Researcher: This site on a Streptomyces helix-hairpin-helix domain-containing protein mixes greasy helical side chains with charged groups and exposed loop backbone. An antibody Fv has to cover the hydrocarbon without stranding the polar groups away from water.

The target is: MPTPTAEELLASVSGLSPNQAQQIADHIDQCRDLLTAGTGMDTVQQHLKDQGVPIIRAILITTRLIGDHPSKLRAAREIVECSPARTPDTAPSRPKHPAP

The starting Fv is: VH: EVQLVQSGAEVKKPGSSVKVSCKASGGSSSEYAISWVRQAPGQGLEWMGVIFPELGQTNYAQKFQGRVTITADESTSTAYMELSSLRSEDTAVYYCARSPLFETNLDYWGQGTLVTVSS VL: NFMLTQPHSVSESPGKTVTISCTRSSGSITSSYVQWYQQRPGSAPTTVIYENNKRPSGVPDRFSGSIDSSSNSASLTISGLKTEDEADYYCQSADDYGFDIVFGGGTKLTVL

Predicted complex (target, then binder):
Amino acid sequence: MPTPTAEELLASVSGLSPNQAQQIADHIDQCRDLLTAGTGMDTVQQHLKDQGVPIIRAILITTRLIGDHPSKLRAAREIVECSPARTPDTAPSRPKHPAP
Amino acid sequence: EVQLVQSGAEVKKPGSSVKVSCKASGGSSSEYAISWVRQAPGQGLEWMGVIFPELGQTNYAQKFQGRVTITADESTSTAYMELSSLRSEDTAVYYCARSPLFETNLDYWGQGTLVTVSS
Amino acid sequence: NFMLTQPHSVSESPGKTVTISCTRSSGSITSSYVQWYQQRPGSAPTTVIYENNKRPSGVPDRFSGSIDSSSNSASLTISGLKTEDEADYYCQSADDYGFDIVFGGGTKLTVL
């Protein structure tokens, strides 16, 4: 049966103003479009960062993208915090003095 | 019923640090945020920052960035606020307050902790 | 971020109605919910209005909240004033993403 709307996914979050709920719903729709296009979760997290979405809101959005299970809050936190978008850029890939 | 109980009053010298605790009891949810709000004598409420204990995330008011550290210990349901480099204008009652996760309604408040900074 | 401006003090007689304003300096008042807190001397604040216009259990229905988007403000209205309503009142909102909490400066209500 049909994929839930972004509004349905947000129904369990009380205390969002109508403006906040609309902004979050729009971000959910954008992120679902990216996932449907096959771009992957790293691209989703980069998109959210580029849109200026703070980490806490990115975690909320990610809980609604990854499906319903008991550990989704912790899983979403891991996805957001460990994403390349939210971690410092890695050092160059080659060391100056290669190991044996 | 949720109850927030804070540590007792403190007297501190300028330049020192203070760490205030806030223990949550009652209620069963770990999905909440703890804010710290202070009030100098005769003055209004001033938000200092927030921690989301289950998420390990913090956010600090610009004014306190660099001087405040908010932490939490989930095993004891206790949040902490540490303020460093104390000055006399830091004399205030410090409150912890809870909101449901992702909301901004501070629905439960601790009793307050008076911190006096005097030479 | 933005500021929330309240009158410093208001006063009114028992039985009358008072309205306390809370004006947002930048961005829209409708971007996030407004709460109102009552604080009596020596006590922690308690919520009298949340989510713009809702009352927690135990708060009398003579307390009401409203939003006026044209003046970019929120209001707390207390009808049928009683002497026990004498307190400080704070409005509170948050930034557009709801992470930076902002309090108004507070209003001392005197019931004469």
């Amino acid at each position: 049966m049909p994929t839930p709307t972004a509004e349905e996914l947000l129904a369990s979050v009380s205390g969002l103003s109508p403006n906040q709920a609309q902004q979050i719903a729009d971000h959910i729709d954008q992120c679902r479009d990216l996932l449907t296009a096959g771009t992957g979760m790293d691209t989703v997290q980069q998109h959210l960062k580029d849109q200026g979405v703070p980490i806490i809101r990115a975690i909320l959005i990610t809980t609604r993208l990854i499906g319903d299970h008991p550990s989704k809050l912790r899983a979403a936190r891991e996805i957001v915090e460990c994403s390349p978008a939210r971690t410092p850029d890695t050092a160059p890939s080659r060391p100056k003095h290669p190991a044996p | 019923e949720v109850q927030l109980v804070q540590s007792g009053a403190e007297v501190k010298k300028p330049g020192s640090s203070v760490k205030v605790s806030c223990k949550a009891s009652g209620g069963s949810s770990s999905e909440y945020a703890i804010s710290w709000v202070r009030q100098a004598p005769g003055q209004g409420l001033e938000w200092m920052g927030v921690i989301f204990p289950e998420l390990g995330q913090t956010n600090y008011a610009q004014k306190f960035q660099g001087r405040v550290t908010i932490t939490a210990d989930e095993s004891t349901s206790t949040a902490y606020m540490e303020l460093s480099s104390l000055r006399s204008e830091d004399t205030a009652v410090y409150y912890c307050a809870r909101s449901p996760l992702f909301e901004t309604n501070l629905d439960y408040w601790g009793q307050g902790t008076l911190v006096t900074v005097s030479s | 971020n933005f500021m929330l401006t309240q009158p410093h003090s208001v006063s009114e007689s028992p039985g009358k109605t008072v309205t306390i304003s809370c004006t947002r300096s930048s961005g829209s008042i409708t971007s996030s919910y407004v709460q109102w807190y009552q604080q009596r001397p020596g006590s922690a604040p308690t919520t009298v209005i949340y989510e713009n216009n809702k009352r927690p259990s135990g708060v009398p229905d003579r307390f009401s909240g409203s939003i006026d988007s044209s003046s970019n403000s929120a209001s707390l209205t207390i009808s049928g004033l009683k002497t026990e309503d004498e307190a400080d009142y704070y409005c509170q909102s948050a930034d557009d993403y709801g992470f930076d909490i902002v309090f108004g400066g507070g209003t001392k209500l005197t019931v004469l």

Modeller: Every structure and outcome here is computed, and none is measured in an experiment. Numbering runs sequentially along each chain, with no antibody scheme. The starting Fv, our first incumbent, has no reliably predicted position on the target.

Researcher: What happens with F to Y at position 52 and G to R at position 56, both in VH CDR2?

Modeller: This mutant is predicted to bind far more tightly and becomes the incumbent. It takes up a definite pose, with VH Y52 against target I56 and VH R56 against target R77, despite their like charges. Tyrosine adds a hydroxyl, and replacing glycine may stiffen the loop, but the changes arrive together, so neither can take the credit alone.

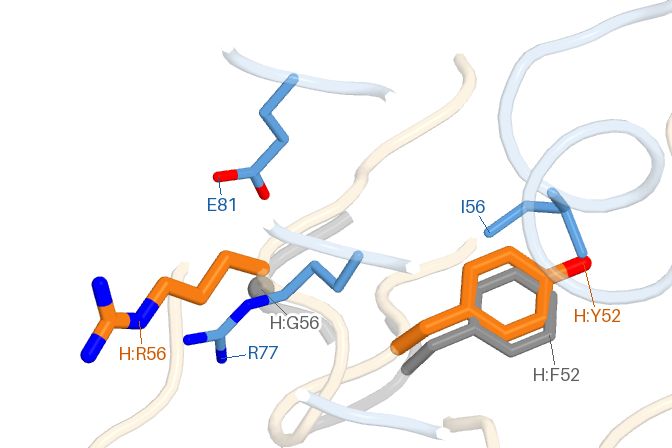
VH F to Y at position 52 and G to R at position 56, with old side chains gray, new ones orange, and target I56, R77 and E81 blue. Throughout, dashed lines are the polar contacts of just the one model drawn; some don't hold up in repeat predictions, and the text doesn't count them.

Researcher: And Q to Y at position 57, in the same VH loop?

Modeller: Predicted affinity decreases sharply, so glutamine stays. VH Q57 lies against target I55 and I56 and hydrogen bonds to E81, whereas the mutant cannot be placed with confidence. A rigid ring may not fit where the slender amide does.

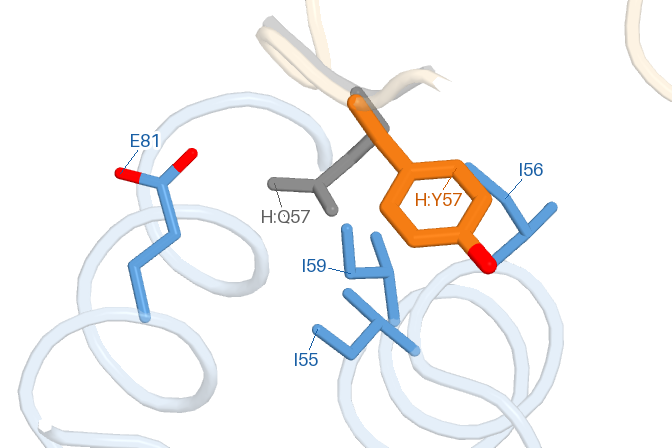
VH Q to Y at position 57, laid onto the earlier pose, with target I55, I56 and E81.

Researcher: What about F to L at position 99, in VL CDR3?

Modeller: The modelled interface improves, and leucine is carried forward. Both side chains touch target P54 and I56, while VL Y97 gives up a contact with target V53. Leucine may fit this nonpolar spot more comfortably, though the contacts alone do not explain the gain.

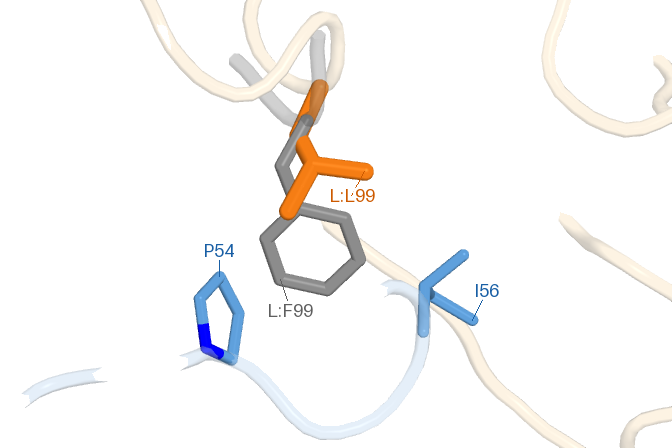
VL F to L at position 99, beside target P54 and I56.

Researcher: How does F to Q at position 102, in VH CDR3, fare?

Modeller: It is expected to reduce affinity greatly and is dropped. VH F102 rests on target V13, I56 and L60, and with glutamine no dependable pose remains. A polar amide is probably a poor substitute for a ring among these hydrocarbon side chains, which offer it no hydrogen bonds.

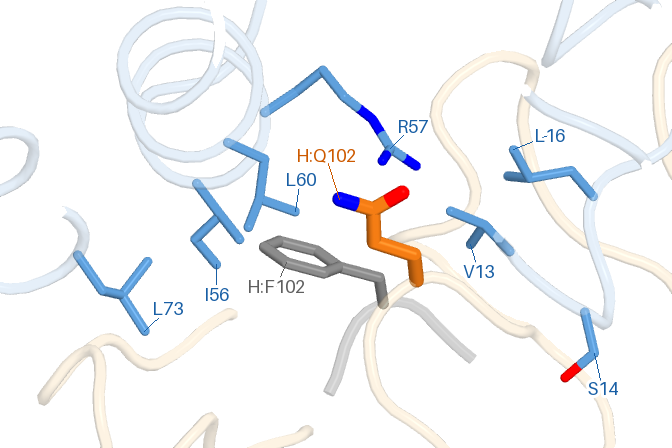
VH F to Q at position 102, with target V13, I56 and L60.

Researcher: With VL L99 in place, what does Q to Y at position 57 of VH do?

Modeller: Again the mutant is predicted to bind far more weakly, and the incumbent stands. Here VH Q57 touches target I55 and I56 without the E81 hydrogen bond, yet tyrosine still leaves the pose uncertain. That suggests a problem of shape beyond the loss of one bond.

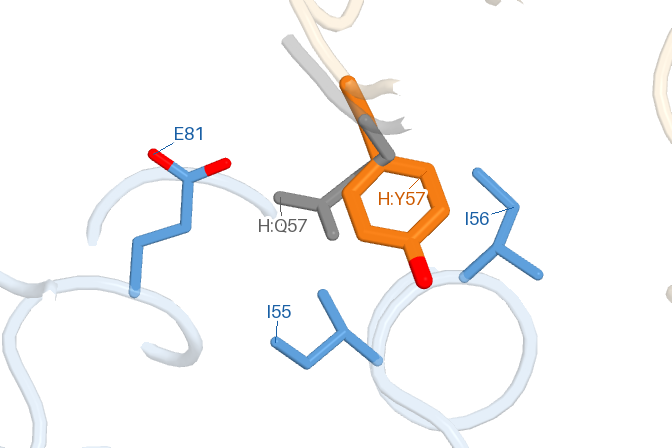
VH Q to Y at position 57, near target I55, I56 and E81.

Researcher: What of L to I at position 55, in VH CDR2?

Modeller: Predicted affinity is about the same, so leucine remains. VH L55 contacts target I56, I59 and L73; isoleucine trades I56 for R77. Elsewhere, VH E74 gains a salt bridge to target R74, VH F102 reaches target L73, and VH E103 leaves target S14, losing its hydrogen bond, for V13. These shifts may roughly cancel.

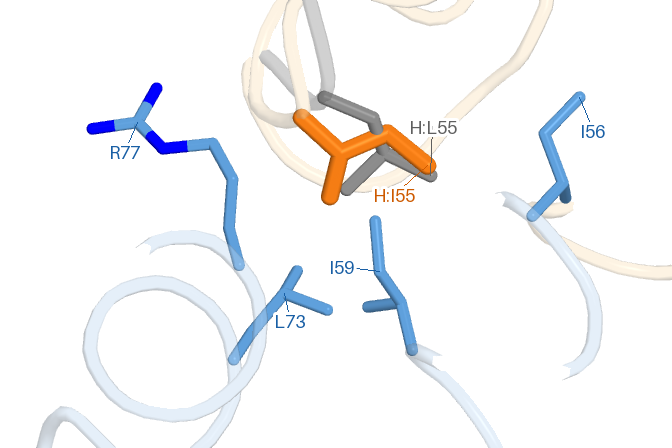
VH L to I at position 55, among target I56, I59, L73 and R77.

Researcher: Suppose VL CDR3 takes Y to D at position 97 and L to V at position 99?

Modeller: The modelled interface deteriorates badly, and neither change is kept. VL Y97 leans on target P54 and R57 and hydrogen bonds to the G52 backbone. Aspartate keeps P54 and a backbone bond to R57 but loses the rest. The shorter VL V99 only grazes target P54 and I56, and VL D96 loses its backbone bond to target Q20. Although VH F102 gains target L73, thinner packing at either changed position could explain the loss.

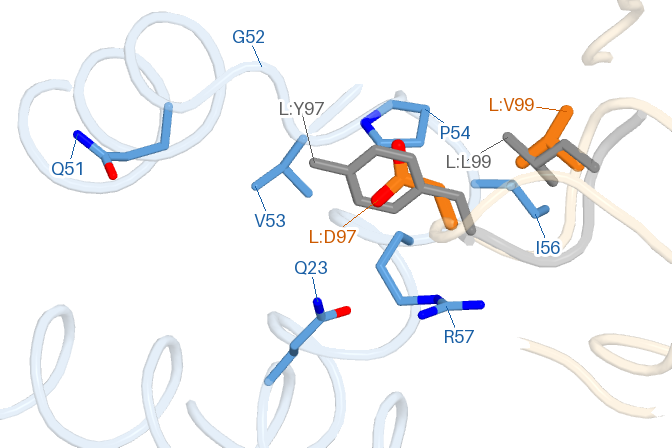
VL Y to D at position 97 and L to V at position 99, with target G52, P54, I56 and R57.

Researcher: And F to M at position 102 of VH?

Modeller: Predicted affinity decreases steeply, so phenylalanine stays. Methionine still meets target V13 and I56 but misses L60, and VL Y97 loses its bond to the target G52 backbone. Taken with the glutamine result, this suggests that greasiness is insufficient and the ring's breadth matters.

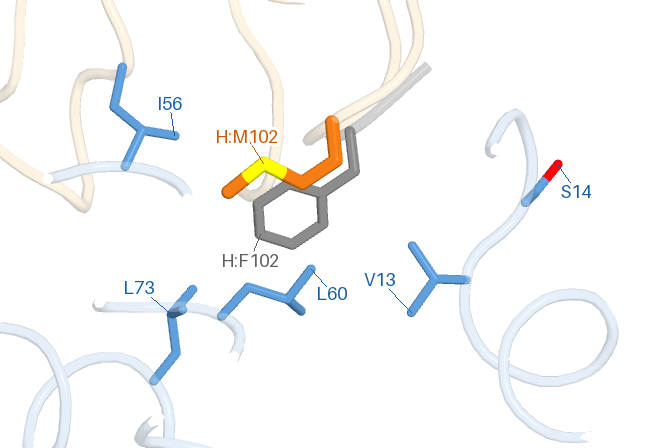
VH F to M at position 102, with target V13, I56 and L60.

Researcher: What does R to Y at position 56 of VH give?

Modeller: The modelled interface is no better or worse, and arginine is retained. Tyrosine lies against target R77 as arginine does, without placing a positive charge near target R74 and R77. Removing that charge brings no evident benefit, so the repulsion may be mild.

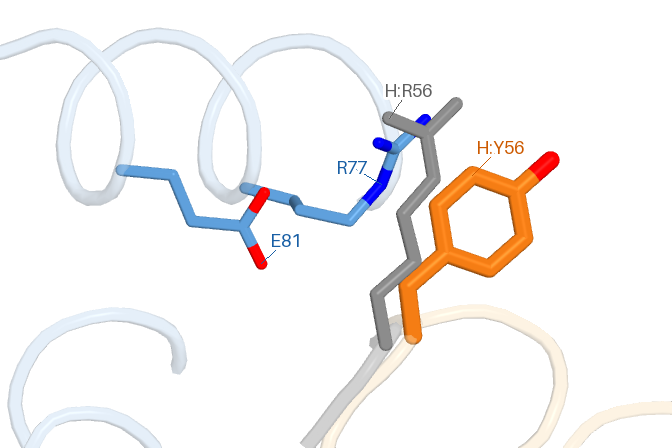
VH R to Y at position 56, near target R77 and E81.

Researcher: How about E to D at position 103, in VH CDR3?

Modeller: This change is expected to enhance affinity, and it joins the incumbent. Both acids hydrogen bond to target S14 and sit against S14 and G15, so the contacts show no reason for the gain. Aspartate, one methylene shorter, may give up less freedom in making the same bond.

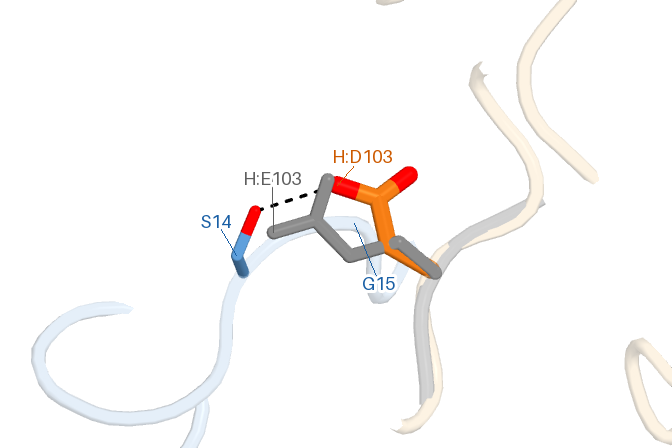
VH E to D at position 103, beside target S14 and G15.

Researcher: What follows from L to W at position 55 of VH?

Modeller: The mutant is predicted to bind much more weakly and is set aside. Tryptophan keeps target I59 and L73 and exchanges I56 for L60. Around it, VH E54 loses its salt bridge to target R74, VH E31 leaves target L73, and VH Q57 slips from target I55 to I59. The bulky indole seems to displace its neighbours.

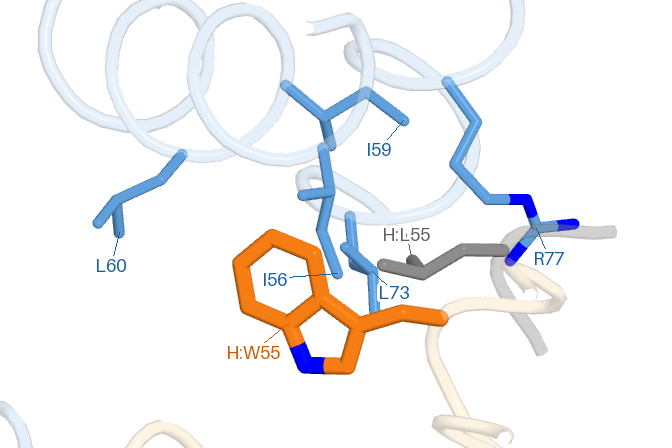
VH L to W at position 55, among target I56, I59, L60 and L73.

Researcher: And Y to F at position 33, in VL CDR1?

Modeller: Predicted affinity holds steady, and tyrosine stays. Either ring covers target G15, L16, S17 and P18. Phenylalanine lacks the hydroxyl that bonds to the L16 backbone, which suggests that the ring's packing matters more than that bond.

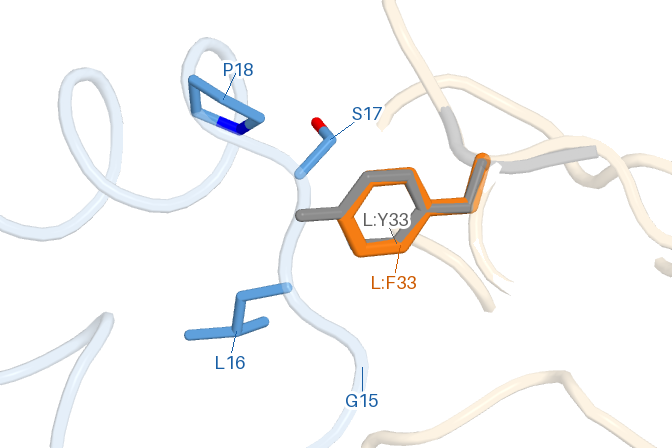
VL Y to F at position 33, along target G15 to P18.

Researcher: What about D to G at position 96 with Y to F at position 97, in VL?

Modeller: Expected affinity is essentially unchanged, so the incumbent remains. Glycine loses the backbone bond from VL D96 to target Q20 and makes no lasting contact. VL F97 keeps target P54 and the backbone bond to R57, while its other packing moves from R57 to G52 and V53. Both changes may be harmless, or one may offset the other.

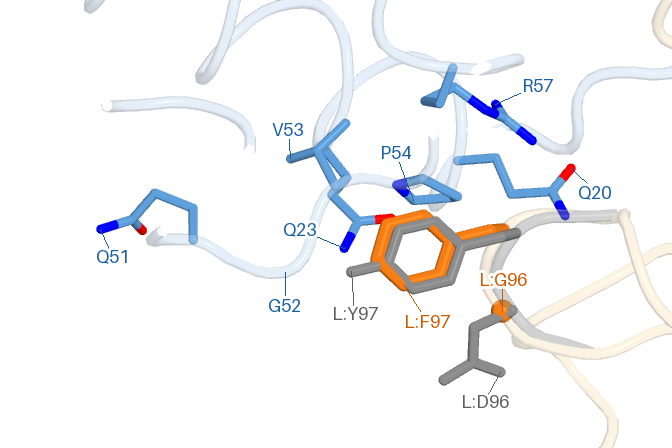
VL D to G at position 96 and Y to F at position 97, with target Q20, G52, V53, P54 and R57.

Researcher: How does R to Q at position 56 of VH compare?

Modeller: It is predicted to bind about as tightly, and arginine stays. Glutamine touches target R77 without the like charge. Since arginine, tyrosine and glutamine fare alike, their shared contact with R77 may count for more than their end groups.

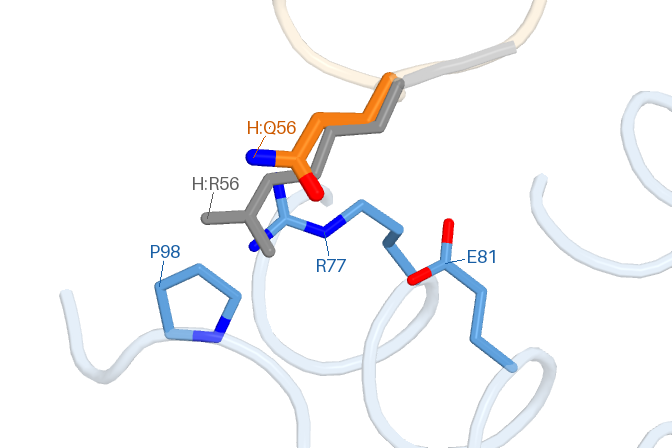
VH R to Q at position 56, near target R77 and E81.

Researcher: What if VL takes Y to W at position 33 and D to F at position 96?

Modeller: The modelled interface comes out about level, and neither change is adopted. VL W33 covers the same stretch as tyrosine and bonds to the backbone of target G15 as well as L16. VL F96 keeps the backbone bond to target Q20, adds one to R57, and touches N19, Q20 and Q23. VL T30 loses its backbone bond to target N19. The added contacts bring no clear predicted gain.

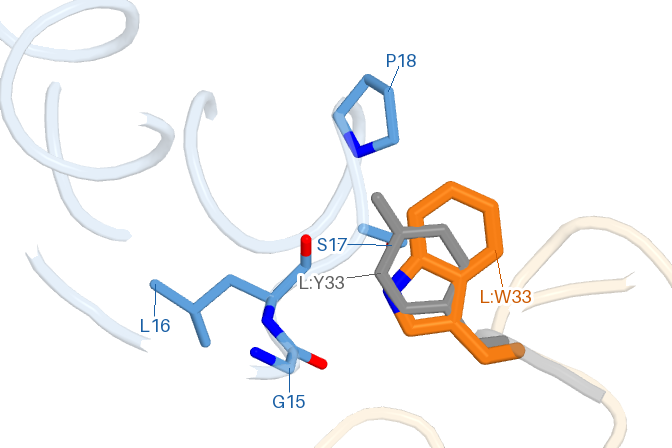
VL Y to W at position 33, along target G15 to P18.

Researcher: And Q to F at position 57 with D to E at position 103, in VH?

Modeller: The pair is expected to reduce affinity severely and is discarded. In the incumbent, VH Q57 meets target I55, I56 and E81, and VH D103 meets target S14 and G15; the mutant has no trustworthy pose. Earlier incumbents hold a pose with glutamate at VH 103, so suspicion falls mainly on the ring at VH 57, echoing tyrosine, though this mutant does not isolate it.

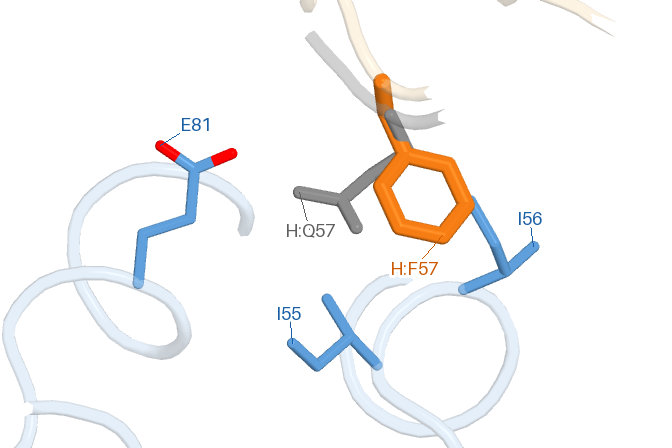
VH Q to F at position 57, laid onto the earlier pose, with target I55, I56 and E81.

Researcher: What comes of D to R at position 103 of VH with S to Q at position 31, in VL CDR1?

Modeller: Predicted affinity decreases greatly, and the incumbent is kept. VH R103 still touches target S14 but loses aspartate's hydrogen bond and its G15 contact, while VH F102 comes off target V13. VL Q31 preserves serine's backbone bond to target S17. The long, positive arginine is therefore the likelier cause, although the two changes are not separated.

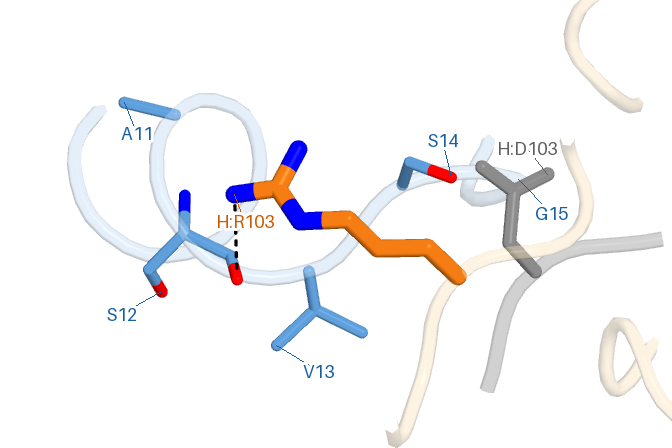
VH D to R at position 103, beside target V13, S14 and G15.

Researcher: Which design ranks highest overall?

Modeller: The one carrying VH Y52, R56 and D103 with VL L99. It has a confidently modelled interface and is predicted to bind far more tightly than the start.

Its sequence is: VH: EVQLVQSGAEVKKPGSSVKVSCKASGGSSSEYAISWVRQAPGQGLEWMGVIYPELRQTNYAQKFQGRVTITADESTSTAYMELSSLRSEDTAVYYCARSPLFDTNLDYWGQGTLVTVSS VL: NFMLTQPHSVSESPGKTVTISCTRSSGSITSSYVQWYQQRPGSAPTTVIYENNKRPSGVPDRFSGSIDSSSNSASLTISGLKTEDEADYYCQSADDYGLDIVFGGGTKLTVL

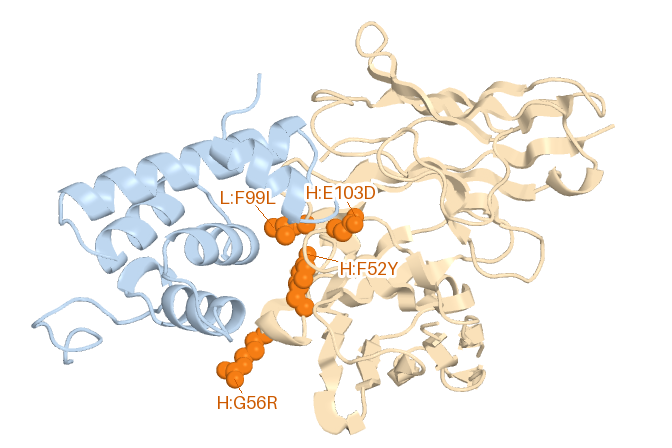
The whole final complex, with the target pale blue, the binder pale orange, and side chains that differ from the start as orange spheres.

Researcher: So what does this target want from a binder?

Modeller: The predictions favor closely fitted nonpolar side chains around target I56: phenylalanine at VH 102, reaching target V13 and L60; leucine or isoleucine at VH 55, against target I59 and L73; and leucine at VL 99, beside target P54. They favor VH Y52 and R56 as a pair, though tyrosine or glutamine serves as well at 56.

Around that core, they favor compact polar residues, with aspartate at VH 103 bonding to target S14 and glutamine at VH 57 near target E81. VH E54 supplies a salt bridge to target R74, though no mutant tests it alone. Aromatic rings at VL 33 and 97 cover target G15 to P18 and P54 respectively, with some latitude in which ring is used.

The predictions argue against rings at VH 57, tryptophan at VH 55, and glutamine or methionine at VH 102. On the evidence of paired changes only, they also disfavor arginine at VH 103 and shrinking VL 97 and 99 together.